# Antibody Fv replacements at the ClpS interface

The target is the ATP-dependent Clp protease adaptor ClpS from Chitinophagales.

Target sequence: METEVLPIEKVAGPDTTGGARVILFNDDYHTFDEVIYQLILAINCSYKVGEKMAQTVHTEGKCLVYVGPMEECLSVSAILEEIDLKTQIDFD

Starting Fv, numbered sequentially along each chain: VH: DVQLVESGGGLVQPGGSRKLSCAASGFTFSDYPFHWVRQAPEMGLEWVAYINDKGSVKYYGDTVKGRFTISRDNPKNTLFLQMTSLRSEDTAMYYCARVMDTDRYGTFAMAYWGQGTSVTVSS VL: NIMLTQSPSSLAVSAGERVTMSCKSTQSLLTYFGQINDLAWYQQKPGQSPKLLIYWGSTRYSGVPDRFTGSGSGTDFTLTINSVQPEDLAVYYCHQTMFPSTFGGGTKLEIK

Structure prediction before any mutation:
């Protein structure tokens, strides 16, 4: 007998899928073009959105760059950290 | 005076490997990002790769991603391009190029170019 | 990727004539909050490496003669040579400097 003994995959509802956030922190090292391009690679944003996020990081020390399921936030953080950008994943 | 001198080109068989060098002088090498740019015979310019001043950021053109590796040895003022899995379409003159300035908001136009080194991939 | 289309592919003029050539981008090259264009122009004479002429769309690089003028913005750019000299025989390339960086196909200028 082949029963589906695996747990039913949890389908995240709105309340569970929007709980994680990726924060990008400033450094004095990376150029704006490096930060912008890495954001485009990580979150598939437009150049203008990446540019605004990079400016926010520069002027305010940090910027929220992604909201979504934890698995996606981990992927975003990993891509950003490939070039030694500093990130943090927040829950709530 | 800024001087960039490429070397390491030559004839190589398809599927082979080649490591290009770019020797730099006349400026503080470790302050600057670099590019590799290539030009196939009778063709235009194609951007190949980028490396930042510390070597911690590397970007590649789609046609070479996964096959080429840019690197630098800052104490030796030398930039490298390691090429593997070479194909006939990689036949080109390869240039190293230094950006104009290092300002975070500055232009990244390629103000200084070497003379190039030729790579021919032929069976 | 941002593609750059240059036209014409080639042209021939007499010395002293005015020449214009075009570079068109598939996306706007205005960056830094609409303040600068990430577009450069290069001259490549036969058998030589490229040489930077213009950056930021219209700013002449140091040592470049004032007969070379860059103009345009956003997606449409023009290089003008106001009075062509014999030494201007070259291929001219436009270049967008964002990542990933791309070049136009070039415009070949010949002197009759």
């Amino acid at each position: 007998m082949e029963t589906e003994v695996l747990p039913i995959e949890k389908v995240a509802g709105p309340d569970t899928t929007g709980g994680a956030r990726v924060i990008l922190f400033n450094d004095d090292y990376h150029t704006f073009d490096e930060v912008i391009y890495q954001l485009i690679l990580a979150i598939n944003c437009s150049y203008k959105v990446g540019e605004k996020m990079a400016q926010t990081v520069h002027t305010e020390g940090k910027c929220l760059v992604y909201v979504g399921p934890m698995e996606e936030c981990l992927s975003v953080s990993a891509i950003l950290e490939e070039i030694d950008l500093k990130t943090q994943i927040d829950f709530d | 005076d800024v001087q960039l001198v490429e070397s390491g080109g030559g004839l190589v068989q398809p599927g082979g490997s080649r490591k290009l060098s770019c020797a730099a002088s006349g400026f503080t090498f470790s302050d600057y990002p670099f590019h590799w740019v290539r030009q196939a015979p009778e063709m235009g310019l194609e951007w190949v790769a980028y490396i930042n001043d510390k070597g911690s950021v590397k970007y590649y053109g789609d046609t070479v991603k996964g096959r080429f590796t840019i690197s630098r040895d800052n104490p030796k003022n030398t930039l490298f391009l390691q090429m593997t899995s070479l194909r006939s379409e990689d036949t080109a003159m390869y240039y190293c190029a230094r950006v104009m300035d290092t300002d975070r908001y500055g232009t990244f136009a390629m103000a200084y170019w070497g003379q190039g080194t030729s790579v021919t991939v032929s069976s | 990727n941002i593609m750059l289309t240059q036209s014409p592919s080639s042209l021939a003029v007499s010395a002293g004539e005015r020449v214009t050539m075009s570079c068109k981008s598939t996306q706007s090259l205005l960056t830094y909050f609409g303040q600068i264009n990430d577009l450069a122009w290069y001259q490549q004479k036969p058998g030589q490496s490229p040489k930077l002429l213009i950056y930021w769309g219209s700013t002449r690089y140091s040592g470049v003669p004032d007969r070379f003028t860059g103009s345009g913005s956003g997606t449409d750019f023009t290089l003008t040579i106001n009075s062509v000299q014999p030494e201007d025989l070259a291929v001219y390339y436009c270049h967008q400097t964002m990542f990933p960086s791309t070049f136009g196909g070039g415009t070949k200028l010949e002197i009759k």

All structures, and the effect of every sequence change, are computed rather than measured.

## CDR-H2 and the surface around target Y29 and Y37

The first design combines VH Y59I with VL T31H/F99D. VH Y59 hydrogen-bonds to target Q38 and the E34 backbone and lies against Y37. VL T31 touches target Y47, and VL F99 covers target D33 and Y37. This variant is predicted to be a far weaker binder than the starting baseline. No reliable pose emerges. Plausibly, target Y37 loses both aromatic partners while the new aspartate repels target D33.

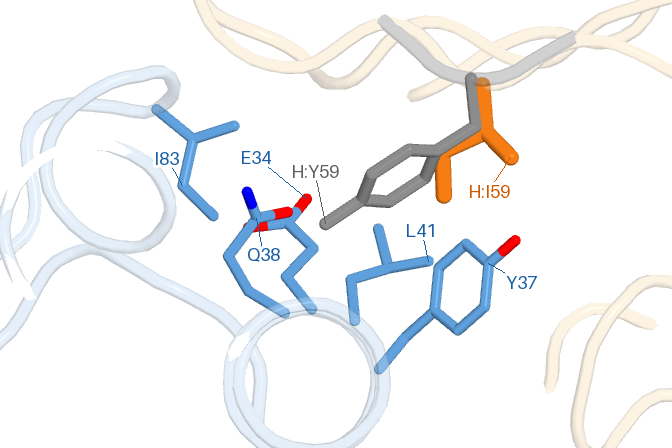
VH Y59I overlaid on the baseline pose near target E34, Y37 and Q38, with the old side chain gray, the new one orange and target residues blue. The close-ups each come from a single predicted structure, whose polar contacts are dashed; only those that persist from model to model count as bonds in the text.

Next comes VH Y59F/R104K with VL Y32F. Besides the VH Y59 contacts, this involves VH R104, which bonds to the backbone of target D27 and H30, and VL Y32, whose backbone bonds to target E51. Think of this set as a large downgrade to predicted binding. The Fv cannot be placed with confidence. Losing the VH Y59 hydroxyl may matter, but its effect is not isolated.

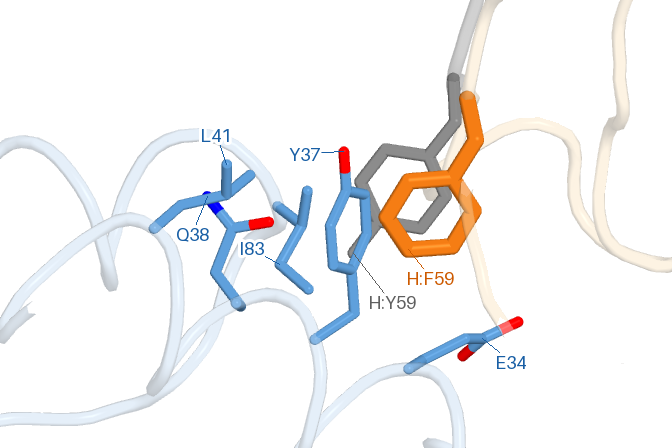
VH Y59F overlaid on the baseline pose beside target E34, Y37 and Q38.

The binder is changed by VH N52I/K54F and VL D38M. Both original VH residues hydrogen-bond to target Y29, while VL D38 sits near the like-charged target D33. What follows for modelled binding is severe impairment, with no dependable pose. Any relief of repulsion seems outweighed, perhaps by the loss of polar side chains around target Y29.

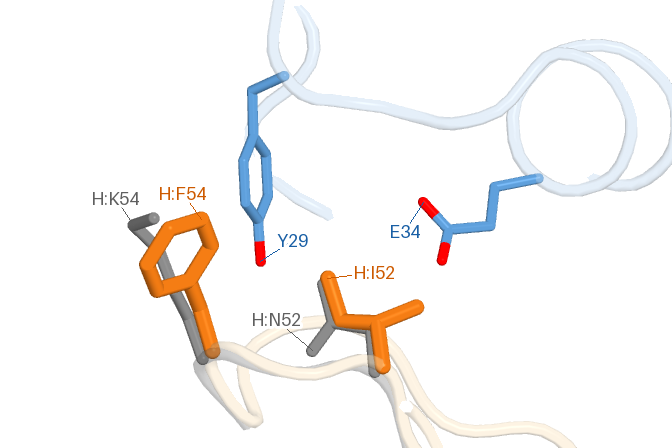
VH N52I/K54F overlaid on the baseline pose near target Y29 and E34.

VH S56T/Y59T with VL T97S alters VH Y59 and two marginal contacts: VH S56 grazes target Y29 and E82 to D84, and VL T97 grazes target D33. In the computed complex, this variant binds far less favorably than the baseline. Its placement is uncertain, but threonine is probably too short to span target E34, Y37 and Q38 as tyrosine does.

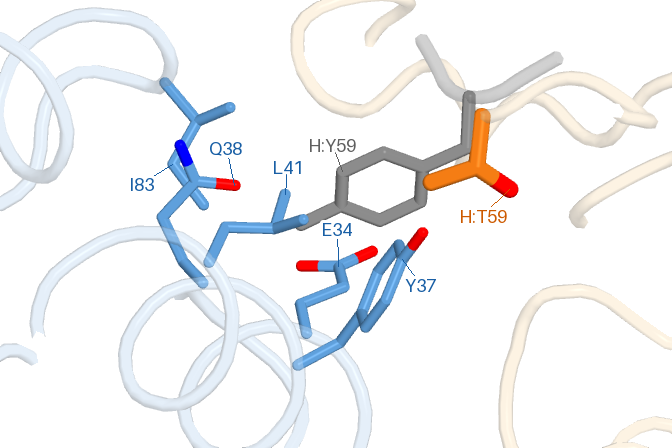
VH Y59T overlaid on the baseline pose beside target E34, Y37 and Q38.

## CDR-L1 and the helix around target E51

VL Y32E replaces the tyrosine whose backbone bonds to target E51. Introducing it increases predicted affinity, and this design becomes the baseline. VL E32 keeps the bond and rests against target E51 despite their like charges. VL F33 gains contact with target F32 and A54 but loses its own backbone bond to E51, and VH R104 gains contact with target D28. The benefit may come from the loop resettling, since the charge pairing does not explain it.

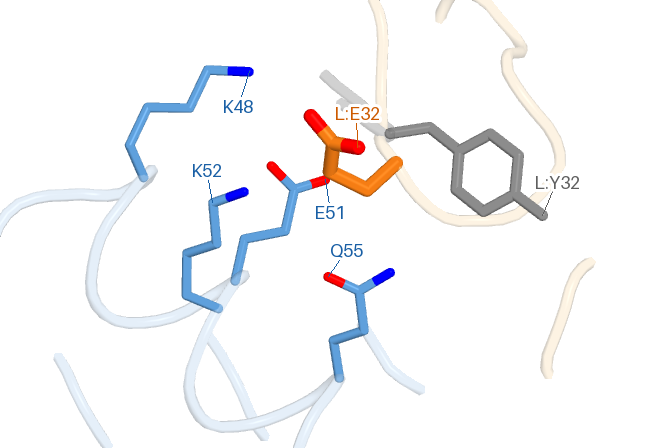
VL Y32E beside target K48, E51, K52 and Q55.

VL L30K changes a residue that only brushes target K48. This variant is no different from the baseline in predicted binding and is not kept. The lysine remains just as peripheral, which probably explains the tolerance.

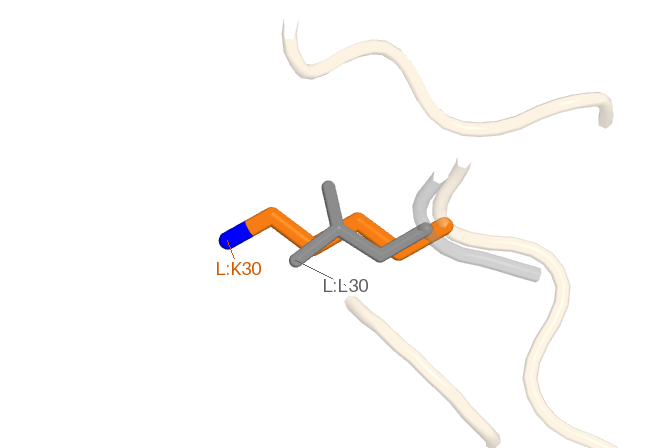
VL L30K, with no target residue close enough to be drawn.

Another design joins VH Y105Q to VL T31W/F99K. VH Y105 leans on target F32 and hydrogen-bonds to H58, VL T31 now skims target Y47 and E51, and VL F99 covers target D33 and Y37. This combination amounts to a major downgrade in expected binding, and no trustworthy pose results. Trading two contacting rings for flexible polar side chains is a likely cause, though the bulky tryptophan could contribute.

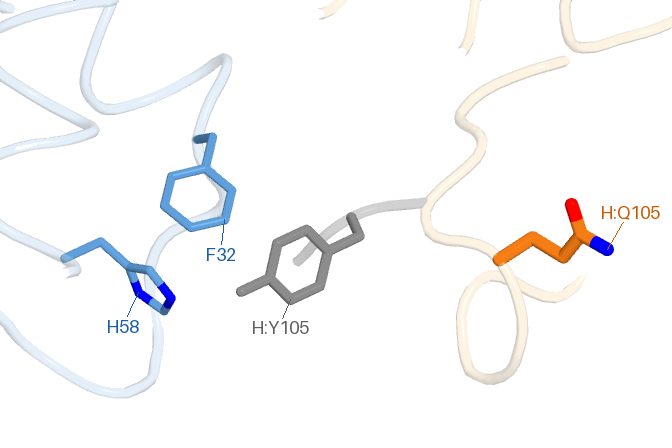
VH Y105Q overlaid on the baseline pose next to target F32 and H58.

The baseline is changed by VH K54W and VL F33E. VH K54 rests on target Y29, and VL F33 nestles among target F32, E51, A54 and Q55. The predicted result is heavily impaired binding, without a reliable pose. Glutamate would remove a hydrophobic contact and put negative charge beside target E51, although the tryptophan may share the blame.

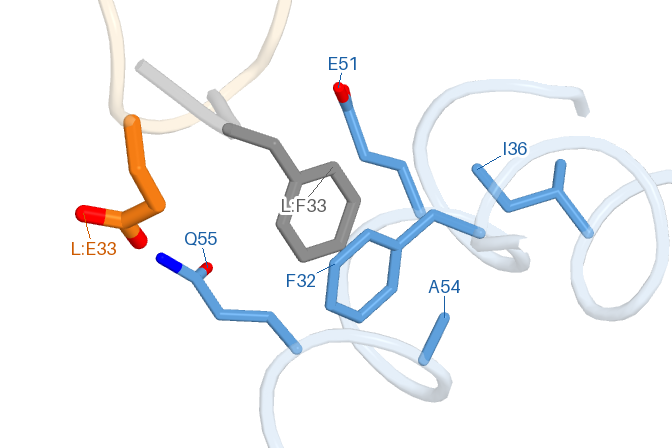
VL F33E overlaid on the baseline pose among target F32, E51, A54 and Q55.

## CDR-H3 and the patch at target F32 and H58

VH Y105F with VL T31L removes the hydroxyl from the ring at target F32 and H58 and enlarges a residue that skims target Y47 and E51. In the modelled complex, this variant binds more favorably than the baseline and replaces it. VH F105 lies against both target rings without the hydrogen bond, and VL L31 meets target E51. VL F33 regains its backbone bond to target E51 and reaches H58. Nonpolar contact appears to suit this patch, but neither replacement is tested alone.

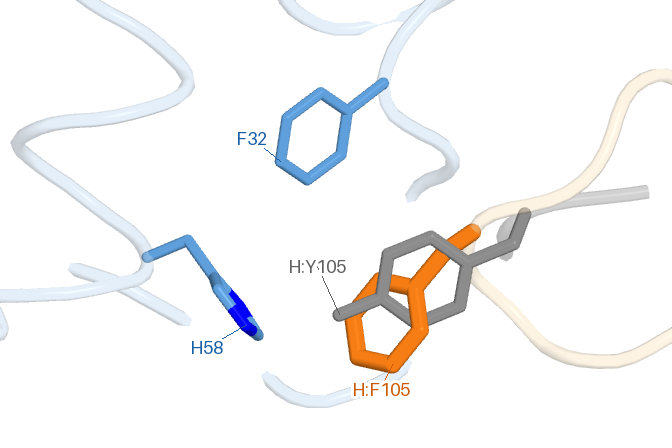
VH Y105F beside target F32 and H58.

VH S56N/F105W/F108M changes a serine at the fringe of target E82 to D84, the ring on target F32 and H58, and a ring on target T31. Introducing these raises computed affinity, and all three carry forward. VH N56 hydrogen-bonds to target Y29 and D84, VH W105 keeps the same partners, and VH M108 only grazes target D33. The longer polar reach of asparagine is a plausible but unproven explanation.

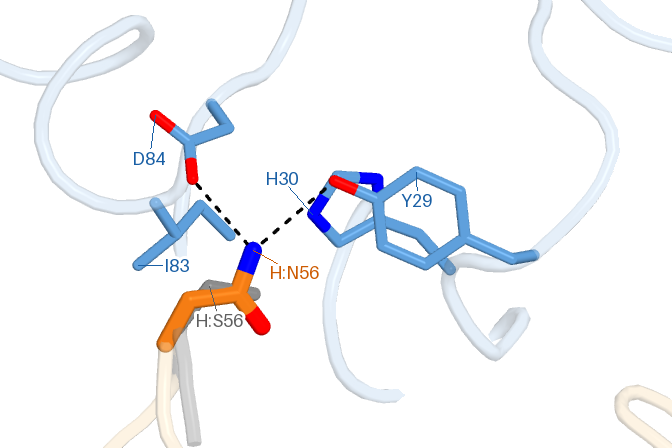
VH S56N near target Y29, H30, I83 and D84.

VH K54R/W105F with VL M98R changes the residues lying on target Y29, on F32 and H58, and on Y47, respectively. This variant is a stronger predicted binder than the baseline and takes its place. Each new side chain keeps the same partners. VH N56 trades its bond to target Y29 for one to the I83 backbone, and VH M108 settles against target T31 and D33. Extra positive charge may suit this acidic target, but the contacts single out no cause.

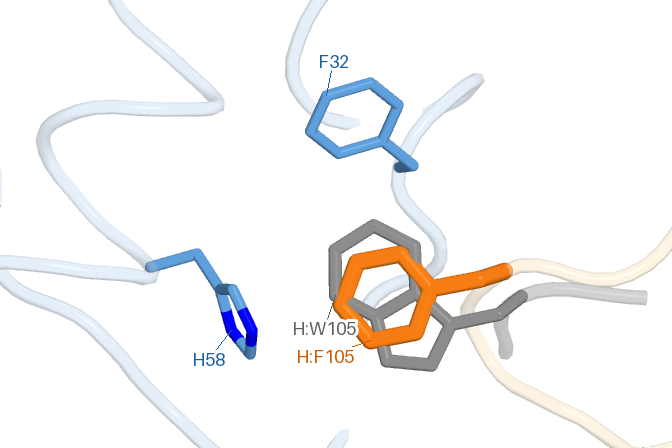
VH W105F beside target F32 and H58.

## CDR-H3 and the target loop from N26 to T31

In VH D103G/R104K/A111G, only the original arginine has steady contacts. It bonds to the backbone of target D27, H30 and F32 and forms a salt bridge with D28. Think of this set as neutral for predicted binding, so the baseline stays. VH K104 keeps the bonds to target D27 and F32 and adds others to N26 and H58, which may offset those lost.

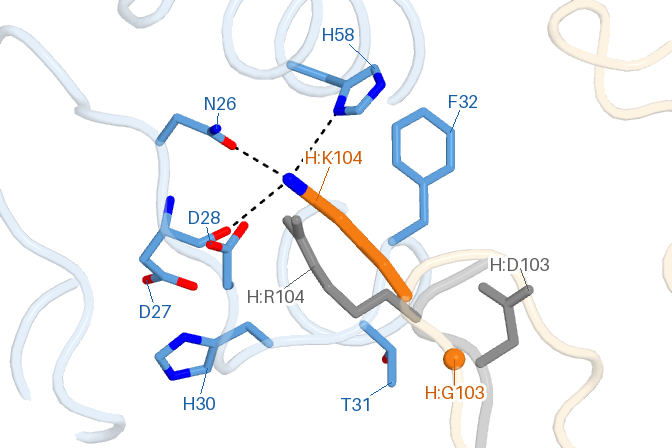
VH D103G/R104K near target N26, D27, D28, F32 and H58.

The binder is next changed by VH P33G/R104K/G106A. VH P33 has no steady contact, VH R104 holds the target loop, and VH G106 brushes target D33. Modelled binding is sharply impaired. The pose shifts, none of the new residues holds a contact, and VL D38 loses a hydrogen bond to target Y47. Since lysine is tolerated in the preceding design, altered loop shape from the proline or glycine replacement is the likelier cause.

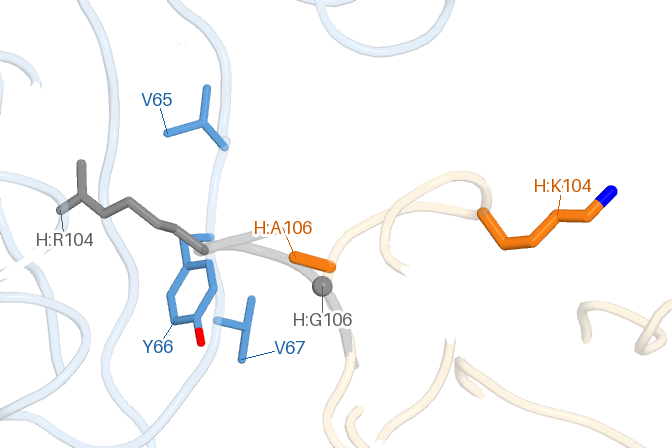
VH R104K/G106A near target V65, Y66 and V67, with the baseline binder overlaid on the new pose.

VH M100L/R104K pairs the same arginine replacement with one at a position lacking steady target contact. In the computed complex, this variant binds about as favorably as the baseline, which is retained. VH K104 bonds to target N26 and the D27 and F32 backbone and touches T31, apparently standing in for arginine.

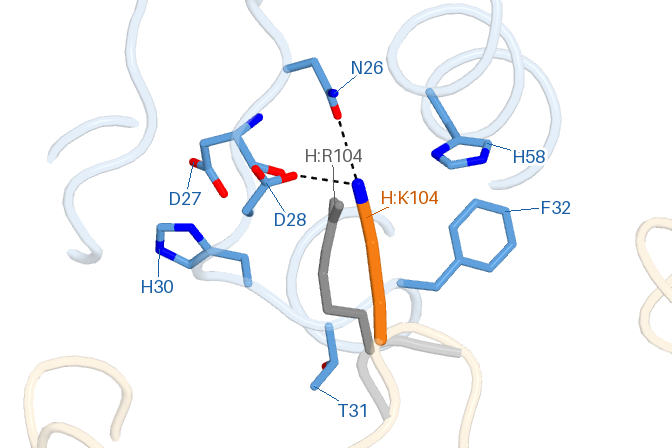
VH R104K among target N26, D27, D28, T31 and F32.

VH D103G alone removes an acidic side chain with no steady partner on the target. Introducing it leaves predicted affinity essentially unchanged, and it is not adopted. The glycine merely grazes target T31, suggesting that this side chain contributes little.

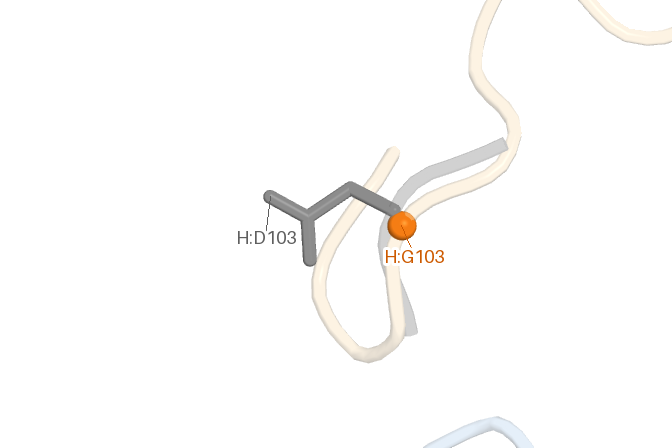
VH D103G, with no target residue near enough to be drawn.

## The whole interface

The best design carries VH K54R/S56N/Y105F/F108M and VL T31L/Y32E/M98R. It has a confidently modelled interface and is predicted to bind far better than the start.

Its sequence: VH: DVQLVESGGGLVQPGGSRKLSCAASGFTFSDYPFHWVRQAPEMGLEWVAYINDRGNVKYYGDTVKGRFTISRDNPKNTLFLQMTSLRSEDTAMYYCARVMDTDRFGTMAMAYWGQGTSVTVSS VL: NIMLTQSPSSLAVSAGERVTMSCKSTQSLLLEFGQINDLAWYQQKPGQSPKLLIYWGSTRYSGVPDRFTGSGSGTDFTLTINSVQPEDLAVYYCHQTRFPSTFGGGTKLEIK

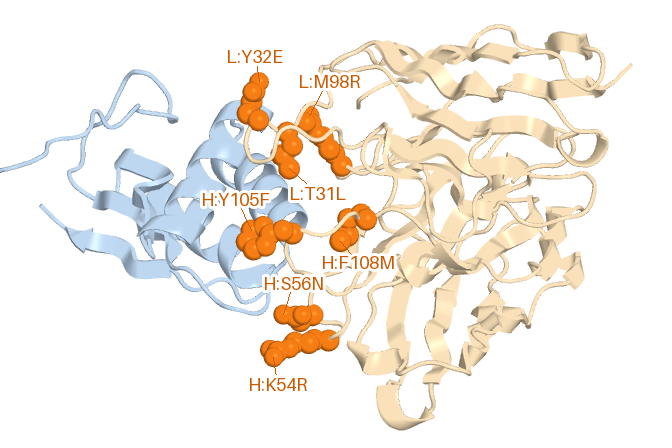
The final complex, with the target pale blue, the binder pale orange and side chains that differ from the start as orange spheres.

The predictions favor aromatic side chains at the core: VH Y59 and VL F99 around target Y37, and VH F105 and VL F33 around target F32. They also favor a long basic residue at VH 104, arginine or lysine, bonding to the loop around target D27.

Around that core, the preferred design has asparagine at VH 56 reaching target D84, and leucine at VL 31 and glutamate at VL 32 beside target E51. Arginines at VH 54 and VL 98 lie on target Y29 and Y47. Of these replacements, only VL Y32E is tested alone.

The predictions argue against replacing VH Y59, putting charge at VL 33 or VL 99, using large aromatics at VH 54 or glutamine at VH 105, and altering VH P33 and G106 together. Each caution rests on designs with several simultaneous replacements.